Q: The target is an acylphosphatase from Bacteriovoracales: MMLEMRLTIHGRVQGVGYRYSILNHLEQNQIMVRGYVKNKPNGTVEIVGQGDVEALKDLRRFAVAGSSRSEVREIEETYLEIGEYTFDSFSIDY
The starting binder is an antibody Fv: VH: EVKLVESGGGLVKPGGSLKLSCAASGFSIEYSWMSWVRQTADKRLEWVASIFFDWYIKYSGSVKGRFTISRDIARNILYLQMSSLRSEDTAMYYCARRNLKEQYFDHWGQGTLVTVSS VL: DVVVTQTPLSLPVSLGDQASISCRSSEVSPNHDGNRLFEWYLQKPGQSPKLLIYKESERGPGVPDRFSGSGSGTDFTLKISRVEAEDLGVYYCFDGTHSPGKFGGGTKLEIK

The two are predicted to dock like this:
Amino acid sequence: MMLEMRLTIHGRVQGVGYRYSILNHLEQNQIMVRGYVKNKPNGTVEIVGQGDVEALKDLRRFAVAGSSRSEVREIEETYLEIGEYTFDSFSIDY
Amino acid sequence: EVKLVESGGGLVKPGGSLKLSCAASGFSIEYSWMSWVRQTADKRLEWVASIFFDWYIKYSGSVKGRFTISRDIARNILYLQMSSLRSEDTAMYYCARRNLKEQYFDHWGQGTLVTVSS
Amino acid sequence: DVVVTQTPLSLPVSLGDQASISCRSSEVSPNHDGNRLFEWYLQKPGQSPKLLIYKESERGPGVPDRFSGSGSGTDFTLKISRVEAEDLGVYYCFDGTHSPGKFGGGTKLEIK
Repeated sequence: MMLEMRLTIHGRVQGVGYRYSILNHLEQNQIMVRGYVKNKPNGTVEIVGQGDVEALKDLRRFAVAGSSRSEVREIEETYLEIGEYTFDSFSIDY
Repeated sequence: EVKLVESGGGLVKPGGSLKLSCAASGFSIEYSWMSWVRQTADKRLEWVASIFFDWYIKYSGSVKGRFTISRDIARNILYLQMSSLRSEDTAMYYCARRNLKEQYFDHWGQGTLVTVSS
Repeated sequence: DVVVTQTPLSLPVSLGDQASISCRSSEVSPNHDGNRLFEWYLQKPGQSPKLLIYKESERGPGVPDRFSGSGSGTDFTLKISRVEAEDLGVYYCFDGTHSPGKFGGGTKLEIK
């Protein structure tokens, strides 16, 4: 089953290394997720992840825990089943 | 053929508890977006609880803290544990599956009646 | 709080009439693919609800083309071009933007 997970991360999550910590976690632990992590103008961080259930479960767990300099206060999340991947890799979207 | 069959409804006094079951067949509930939707005597519908994955669980404000949605994947059964029941919880309780791809309720059971009365 | 208002509560018609049912949702918004999760269901007497329209205007499987849905801003409309006897029952709109989503209060379509 291929899924797309979209997270909106609320809290002190911009300007604190949060996006880089997400990318580094996925790379260092070989978590097979495609998509992006992006700062939004309203102060939130958006994460889009495409992968299997276990990869997305790991990404979600790490995203909620946050980095050492961040504070995640709440998340919004949506999921849908997809027929194909639309990203080739996982990247920071500036 | 997708089929959902609810059971466990009945008469219960205020403050009591009841556990509803929904037996699913024709698909696995493991990766399915399963929900409980209730209908009161005035025909109003309320989405009361949903679960998919073992960690994505949501409740309406009217039942949060009193109801627990859960599942037994091996038996393919969805549950609703209801506690601290009130007269306003009197309703027909439907088990429903929400389509993950197209994003609508694509299958409903026939419902099980819960009556909360002295 | 999300509020979904559905009108009218009762809609008496003759067979062959055109019918129109309205909903307004205070907090509907597009999801990430640009679609709004706004749906219409029909519950016939003694039955469970069944899908008519999803994503504002898409007909569900097996739904006749006399049913159409549209939306603009916070306002949503279901139209039936020619009412047939099998169309009688209670209609519900549904805003699926949030979890849990919200149903409208229902519209009973009945014979004059």
Where is the site?

A: It spans a helix bearing Val53, Lys57 and Arg60, the strand from Glu77 to Glu81, and nearby Met1, Leu3 and Arg6. Target residues are unprefixed; H: and L: mark the binder's heavy and light chains, each numbered sequentially. All structures and outcomes here are computed, not measured.

Q: Does H:Lys101Arg/L:His98Gln leave binding unchanged?

A: Yes, predicted binding is about the same. H:Arg101 adds a salt bridge to Glu81 without evident benefit, and neither residue at L:98 makes steady contact. The start remains the running best.

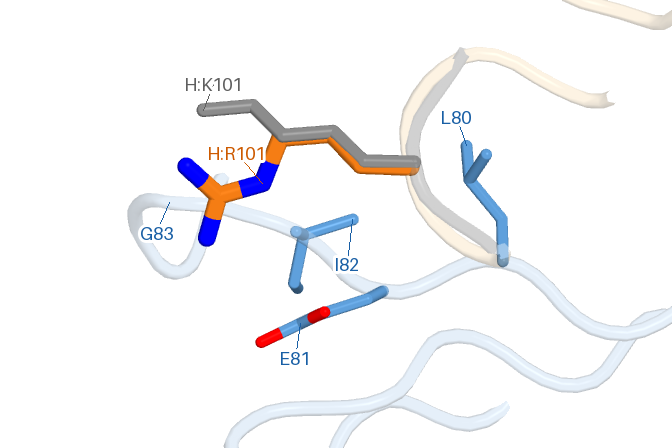
H:Lys101Arg near Glu81, with the old side chain gray, the new orange and target residues blue. Dashes in these pictures mark polar contacts in a single prediction; the text counts only contacts that most of the models share.

Q: How does H:Tyr31Asn/H:Asp54Ile/H:Tyr56Phe affect the bound state?

A: It is predicted to be destabilised. Isoleucine cannot keep H:Asp54's salt bridge to Lys57, but no reliable pose emerges to show the cause.

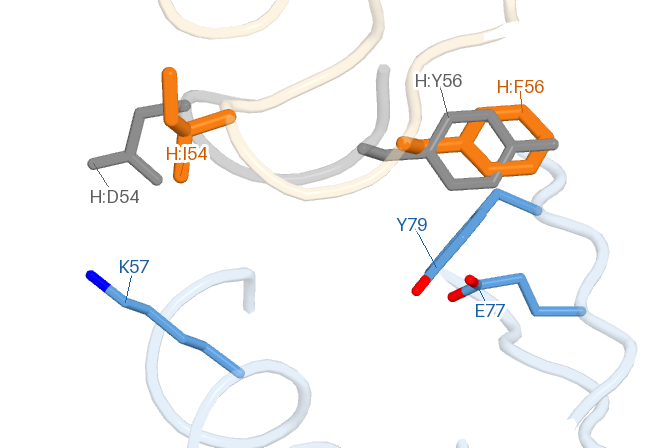
H:Tyr56Phe/H:Asp54Ile with Lys57, Glu77 and Tyr79.

Q: Gain, loss or no change from H:Trp55Leu/H:Tyr56Arg/L:His32Val?

A: A large predicted loss, with the pose uncertain. It may reflect losing H:Trp55's broad ring against Lys57, Arg60 and Tyr79, or L:His32's hydrogen bonds to Glu4 and Arg6.

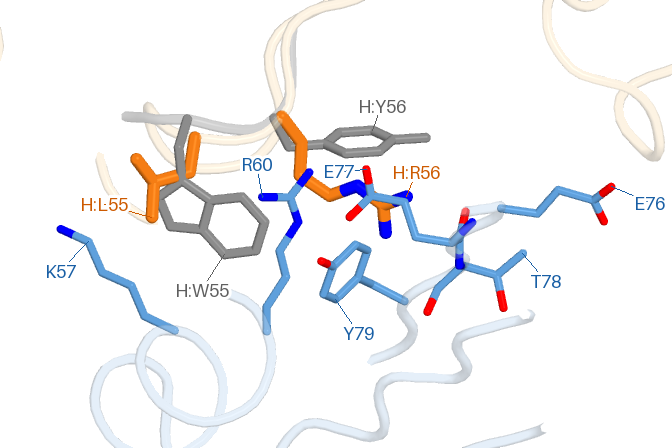
H:Trp55Leu/H:Tyr56Arg laid onto the earlier pose, near Lys57, Arg60 and Tyr79.

Q: Is H:Tyr56Leu/H:Lys101Arg/L:His98Gln favourable or unfavourable?

A: Favourable in the prediction, and it becomes the running best. The other two replacements were neutral together, which points to H:Tyr56Leu. Leucine lies against Glu77 and Tyr79 as tyrosine did, and H:Asp54 loses its salt bridge, so the contacts leave the gain unexplained.

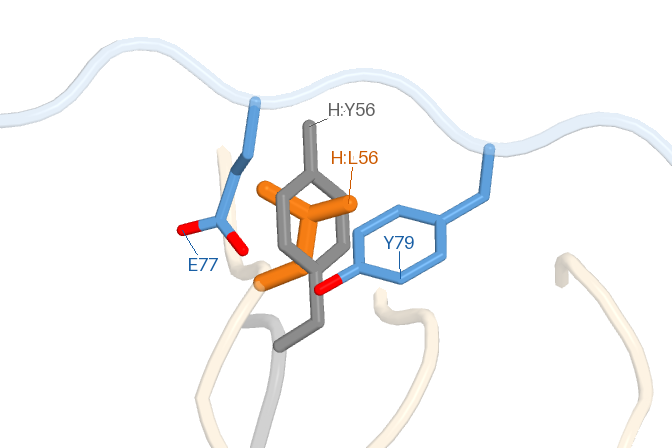
H:Tyr56Leu beside Glu77 and Tyr79.

Q: Would H:Phe52Leu/H:Phe53Trp/H:Leu56Ala/H:Arg101Ala bind differently from the running best?

A: Yes, far more weakly, as modelled. Three side chains touching Tyr79 change size together, possibly spoiling the fit, though the new pose is unresolved.

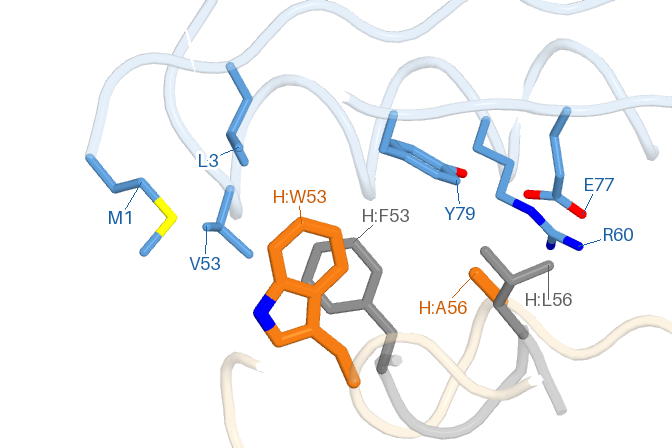
H:Phe53Trp/H:Leu56Ala with Val53, Glu77 and Tyr79.

Q: Should I prioritize H:Tyr31His/H:Phe53Leu/H:Arg101Leu/L:His32Ser?

A: No, predicted binding falls sharply. H:31 loses Val53 and H:53 loses Tyr79, suggesting thinner hydrophobic packing, although L:Ser32 hydrogen-bonds to Glu4 and Arg6.

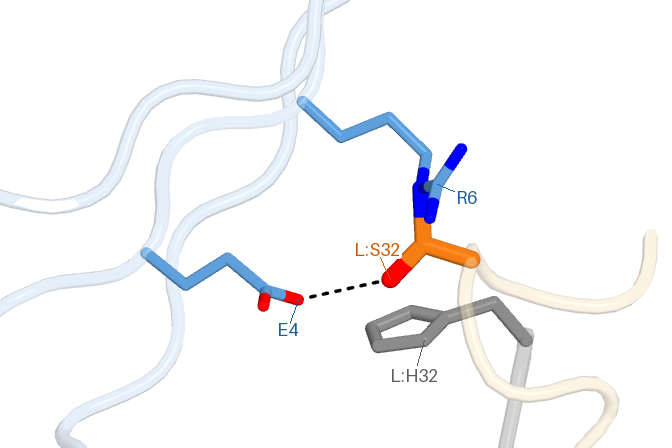
L:His32Ser beside Glu4 and Arg6.

Q: Does H:Phe53Val/L:Pro100Arg leave binding unchanged?

A: No, predicted binding goes up, and both replacements carry forward. Valine only grazes Val53, where phenylalanine met Val53 and Tyr79. H:Trp55 now reaches both, and H:Phe52 moves from Tyr79 to Leu3, so a smaller residue may let its neighbours settle. L:Arg100 has no stable contact here but could contribute.

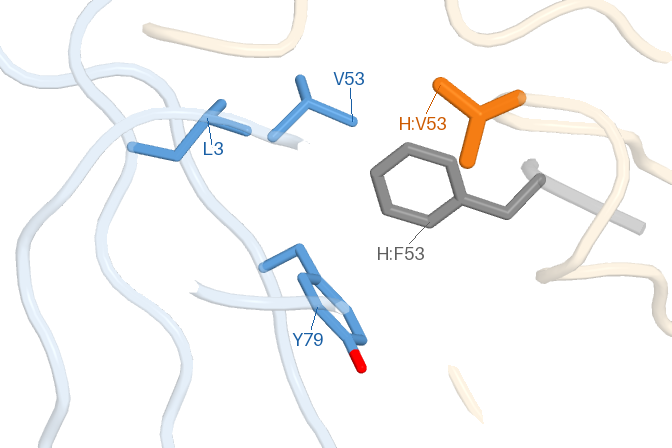
H:Phe53Val with Leu3, Val53 and Tyr79.

Q: What does H:Asp54Glu/L:Asn31Phe/L:His32Ser/L:Leu37Phe do to the bound state?

A: The modelled complex is stabilised, making this the running best. The pose shifts, and two previously idle positions gain packing: L:Phe31 against Arg6 and Thr78, L:Phe37 against Thr78 and Leu80. Their rings plausibly cover the nonpolar parts of those side chains. L:32 leaves Arg6 to hydrogen-bond with Lys40 and Glu46, while H:54 stays unengaged. No replacement can be credited alone.

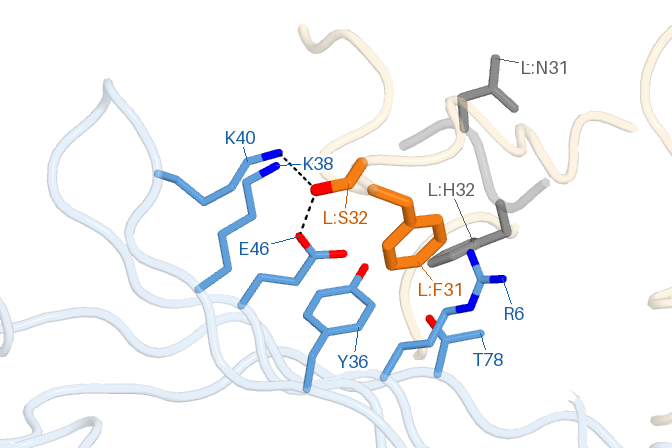
L:His32Ser/L:Asn31Phe near Arg6, Lys40, Glu46 and Thr78, with the old binder laid onto the new pose.

Q: Gain, loss or no change from H:Leu100Gly/L:Gln98Pro?

A: A predicted loss. Glycine keeps the backbone hydrogen bond to Glu81 but may loosen the loop, and proline gives up L:Gln98's hydrogen bond to Thr78.

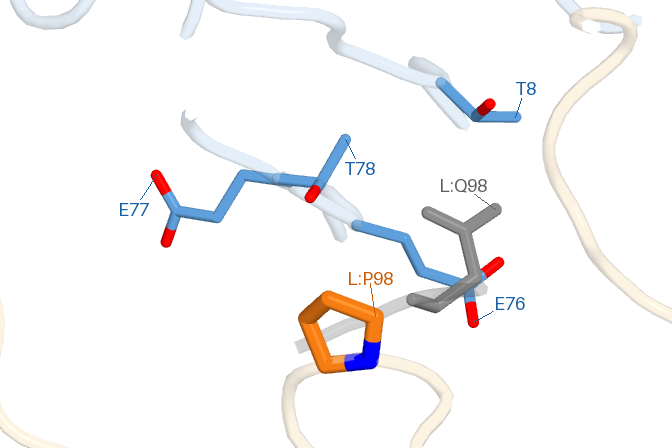
L:Gln98Pro with Glu76, Glu77 and Thr78.

Q: Is H:Trp55Gln/L:Phe31Asp favourable or unfavourable?

A: Strongly unfavourable in the prediction, with no dependable pose. Polar groups replace one ring on the helix and another on Arg6 and Thr78, probably sacrificing packing in both places.

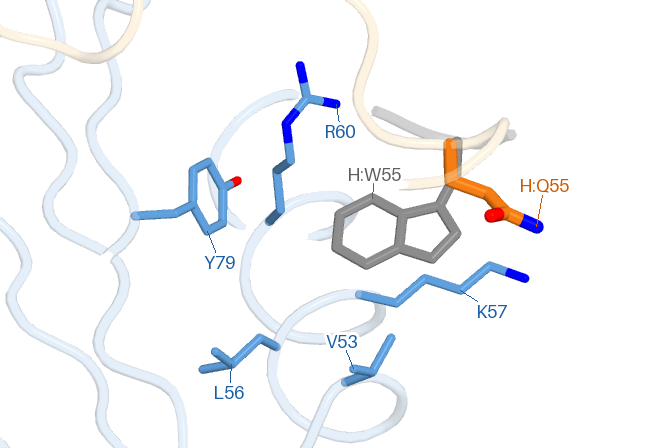
H:Trp55Gln laid onto the earlier pose, near Val53, Lys57 and Arg60.

Q: Would H:Phe52Met/L:Pro30Thr/L:Phe37Asn/L:Thr97Ser bind any differently?

A: Yes, it is expected to bind far more weakly. Methionine keeps Leu3 but loses Met1. All three light-chain positions disengage, losing backbone hydrogen bonds to Lys40 and Thr78 and packing against Thr78 and Leu80. L:Phe31 also lets go.

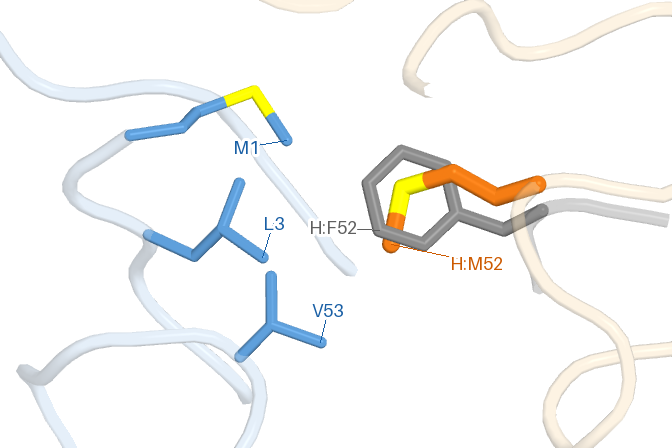
H:Phe52Met with Met1, Leu3 and Val53.

Q: Should I prioritize H:Leu56Ile/H:Leu100Met/L:Ser32His/L:Asn35Gly?

A: No, computed binding falls. The heavy-chain positions keep their contacts, but histidine merely brushes Lys40 and Glu46, where serine made hydrogen bonds. This pose may need a small polar residue there.

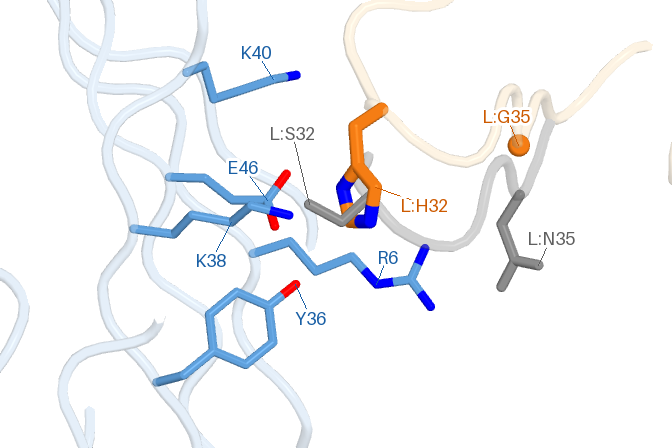
L:Ser32His/L:Asn35Gly near Arg6, Lys40 and Glu46.

Q: Does H:Ser32Ala/H:Phe52Leu/H:Leu56Tyr/L:Gln98Phe leave binding unchanged?

A: No, predicted binding goes down. H:52 trades Met1 and Leu3 for Tyr79, which H:Trp33 no longer touches, and L:Phe98 cannot supply glutamine's hydrogen bond to Thr78. H:Tyr56 adds contact with Glu77, apparently too little to compensate.

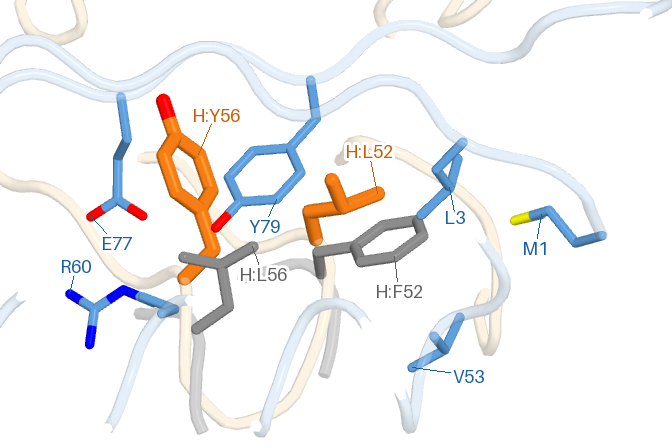
H:Leu56Tyr/H:Phe52Leu with Met1, Leu3, Glu77 and Tyr79.

Q: How does H:Leu100Tyr/L:Asp33Glu/L:Ser99Thr affect the bound state?

A: It is predicted to be greatly destabilised. The original residues bond to the backbones of Glu81 and Glu77, and L:Asp33 pairs with Arg6. Larger side chains might upset that geometry, but the pose is too uncertain to tell.

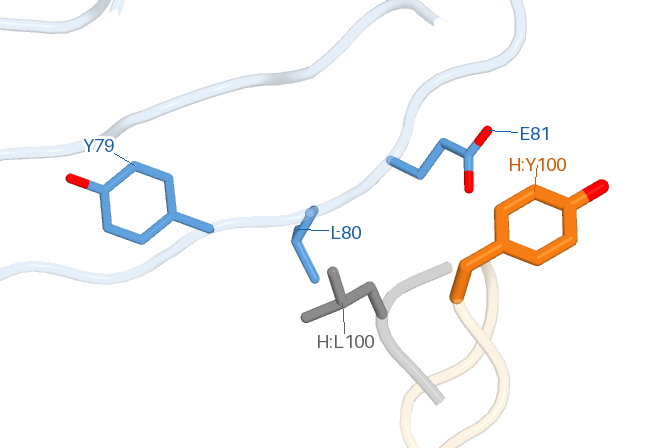
H:Leu100Tyr beside Tyr79, Leu80 and Glu81.

Q: Gain, loss or no change from H:Leu56Thr/L:Phe31Lys/L:Ser99Ala?

A: A large computed loss. The pose shifts, and although H:Thr56 still meets Tyr79, L:Ala99 loses the hydrogen bonds to Glu77. L:Lys31 leaves Arg6 and Thr78, perhaps because a flexible, charged chain substitutes poorly for a flat ring.

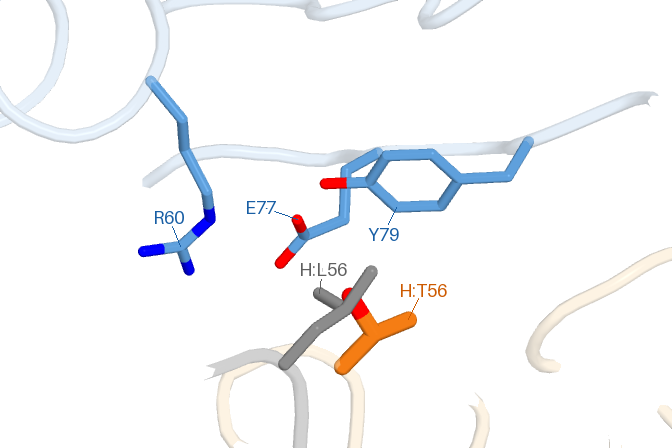
H:Leu56Thr with Arg60, Glu77 and Tyr79.

Q: Is H:Phe52Leu/H:Arg101His/L:Asp33Gly favourable or unfavourable?

A: Very unfavourable, as modelled. Two salt bridges disappear, a likely cost: H:His101 bonds only to Glu81's backbone, and L:Gly33 loses Arg6. H:Leu52 again leaves Met1 and Leu3 for Tyr79.

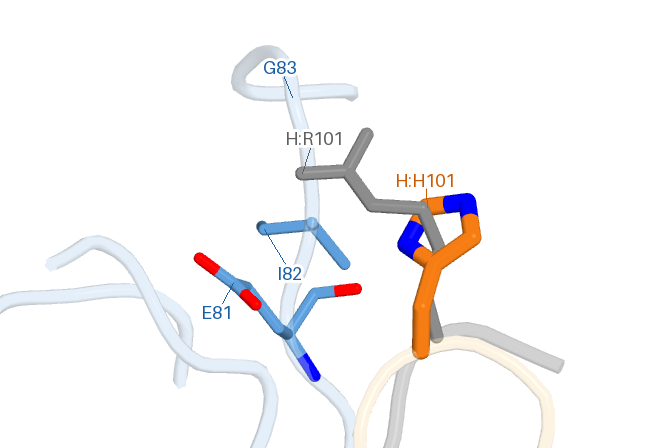
H:Arg101His near Glu81, Ile82 and Gly83.

Q: Would H:Leu100Phe/L:Ser99Leu bind differently from the running best?

A: Yes, more weakly in the prediction. Both keep their backbone pairing and add packing, but serine's additional hydrogen bond to Glu77 goes. H:Trp33 also loses Tyr79 and L:Phe37 loses Leu80, suggesting that the bulk displaces neighbours.

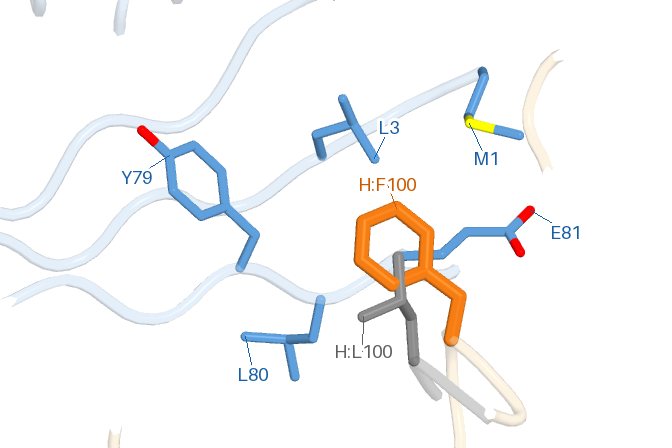
H:Leu100Phe with Leu3, Tyr79, Leu80 and Glu81.

Q: Which design is best overall?

A: The one carrying H:Phe53Val/H:Asp54Glu/H:Tyr56Leu/H:Lys101Arg and L:Asn31Phe/L:His32Ser/L:Leu37Phe/L:His98Gln/L:Pro100Arg. It has a confidently modelled interface and is predicted to bind far better than the start: VH: EVKLVESGGGLVKPGGSLKLSCAASGFSIEYSWMSWVRQTADKRLEWVASIFVEWLIKYSGSVKGRFTISRDIARNILYLQMSSLRSEDTAMYYCARRNLREQYFDHWGQGTLVTVSS VL: DVVVTQTPLSLPVSLGDQASISCRSSEVSPFSDGNRFFEWYLQKPGQSPKLLIYKESERGPGVPDRFSGSGSGTDFTLKISRVEAEDLGVYYCFDGTQSRGKFGGGTKLEIK

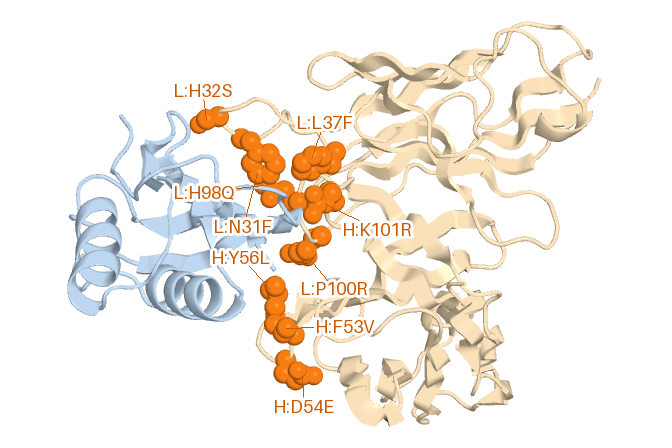
The final complex, with the target pale blue, the binder pale orange and side chains that differ from the start as orange spheres.

Q: What does this target want from a binder?

A: The predictions favour hydrogen bonds along the Glu77 to Glu81 strand, from L:Thr97, L:Gln98, L:Ser99, H:Gln103 and the backbone of H:Leu100. Around these they favour aromatic packing: H:Trp55 on the helix, H:Phe52 on Met1 and Leu3, H:Trp33 on Tyr79, and L:Phe31 and L:Phe37 on Thr78. Smaller residues appear to suit H:53 and H:56, and serine suits L:32 when it faces Lys40 and Glu46. Salt bridges join L:Asp33 to Arg6, H:Lys58 to Glu77, H:Arg101 to Glu81 and L:Arg100 to Glu74.

They disfavour removing the rings at H:52, H:55 or L:31, replacing L:Ser99 or L:Asp33, and swapping H:Leu100 for glycine or an aromatic residue. Because the replacements come in groups, these single-position preferences remain inferences.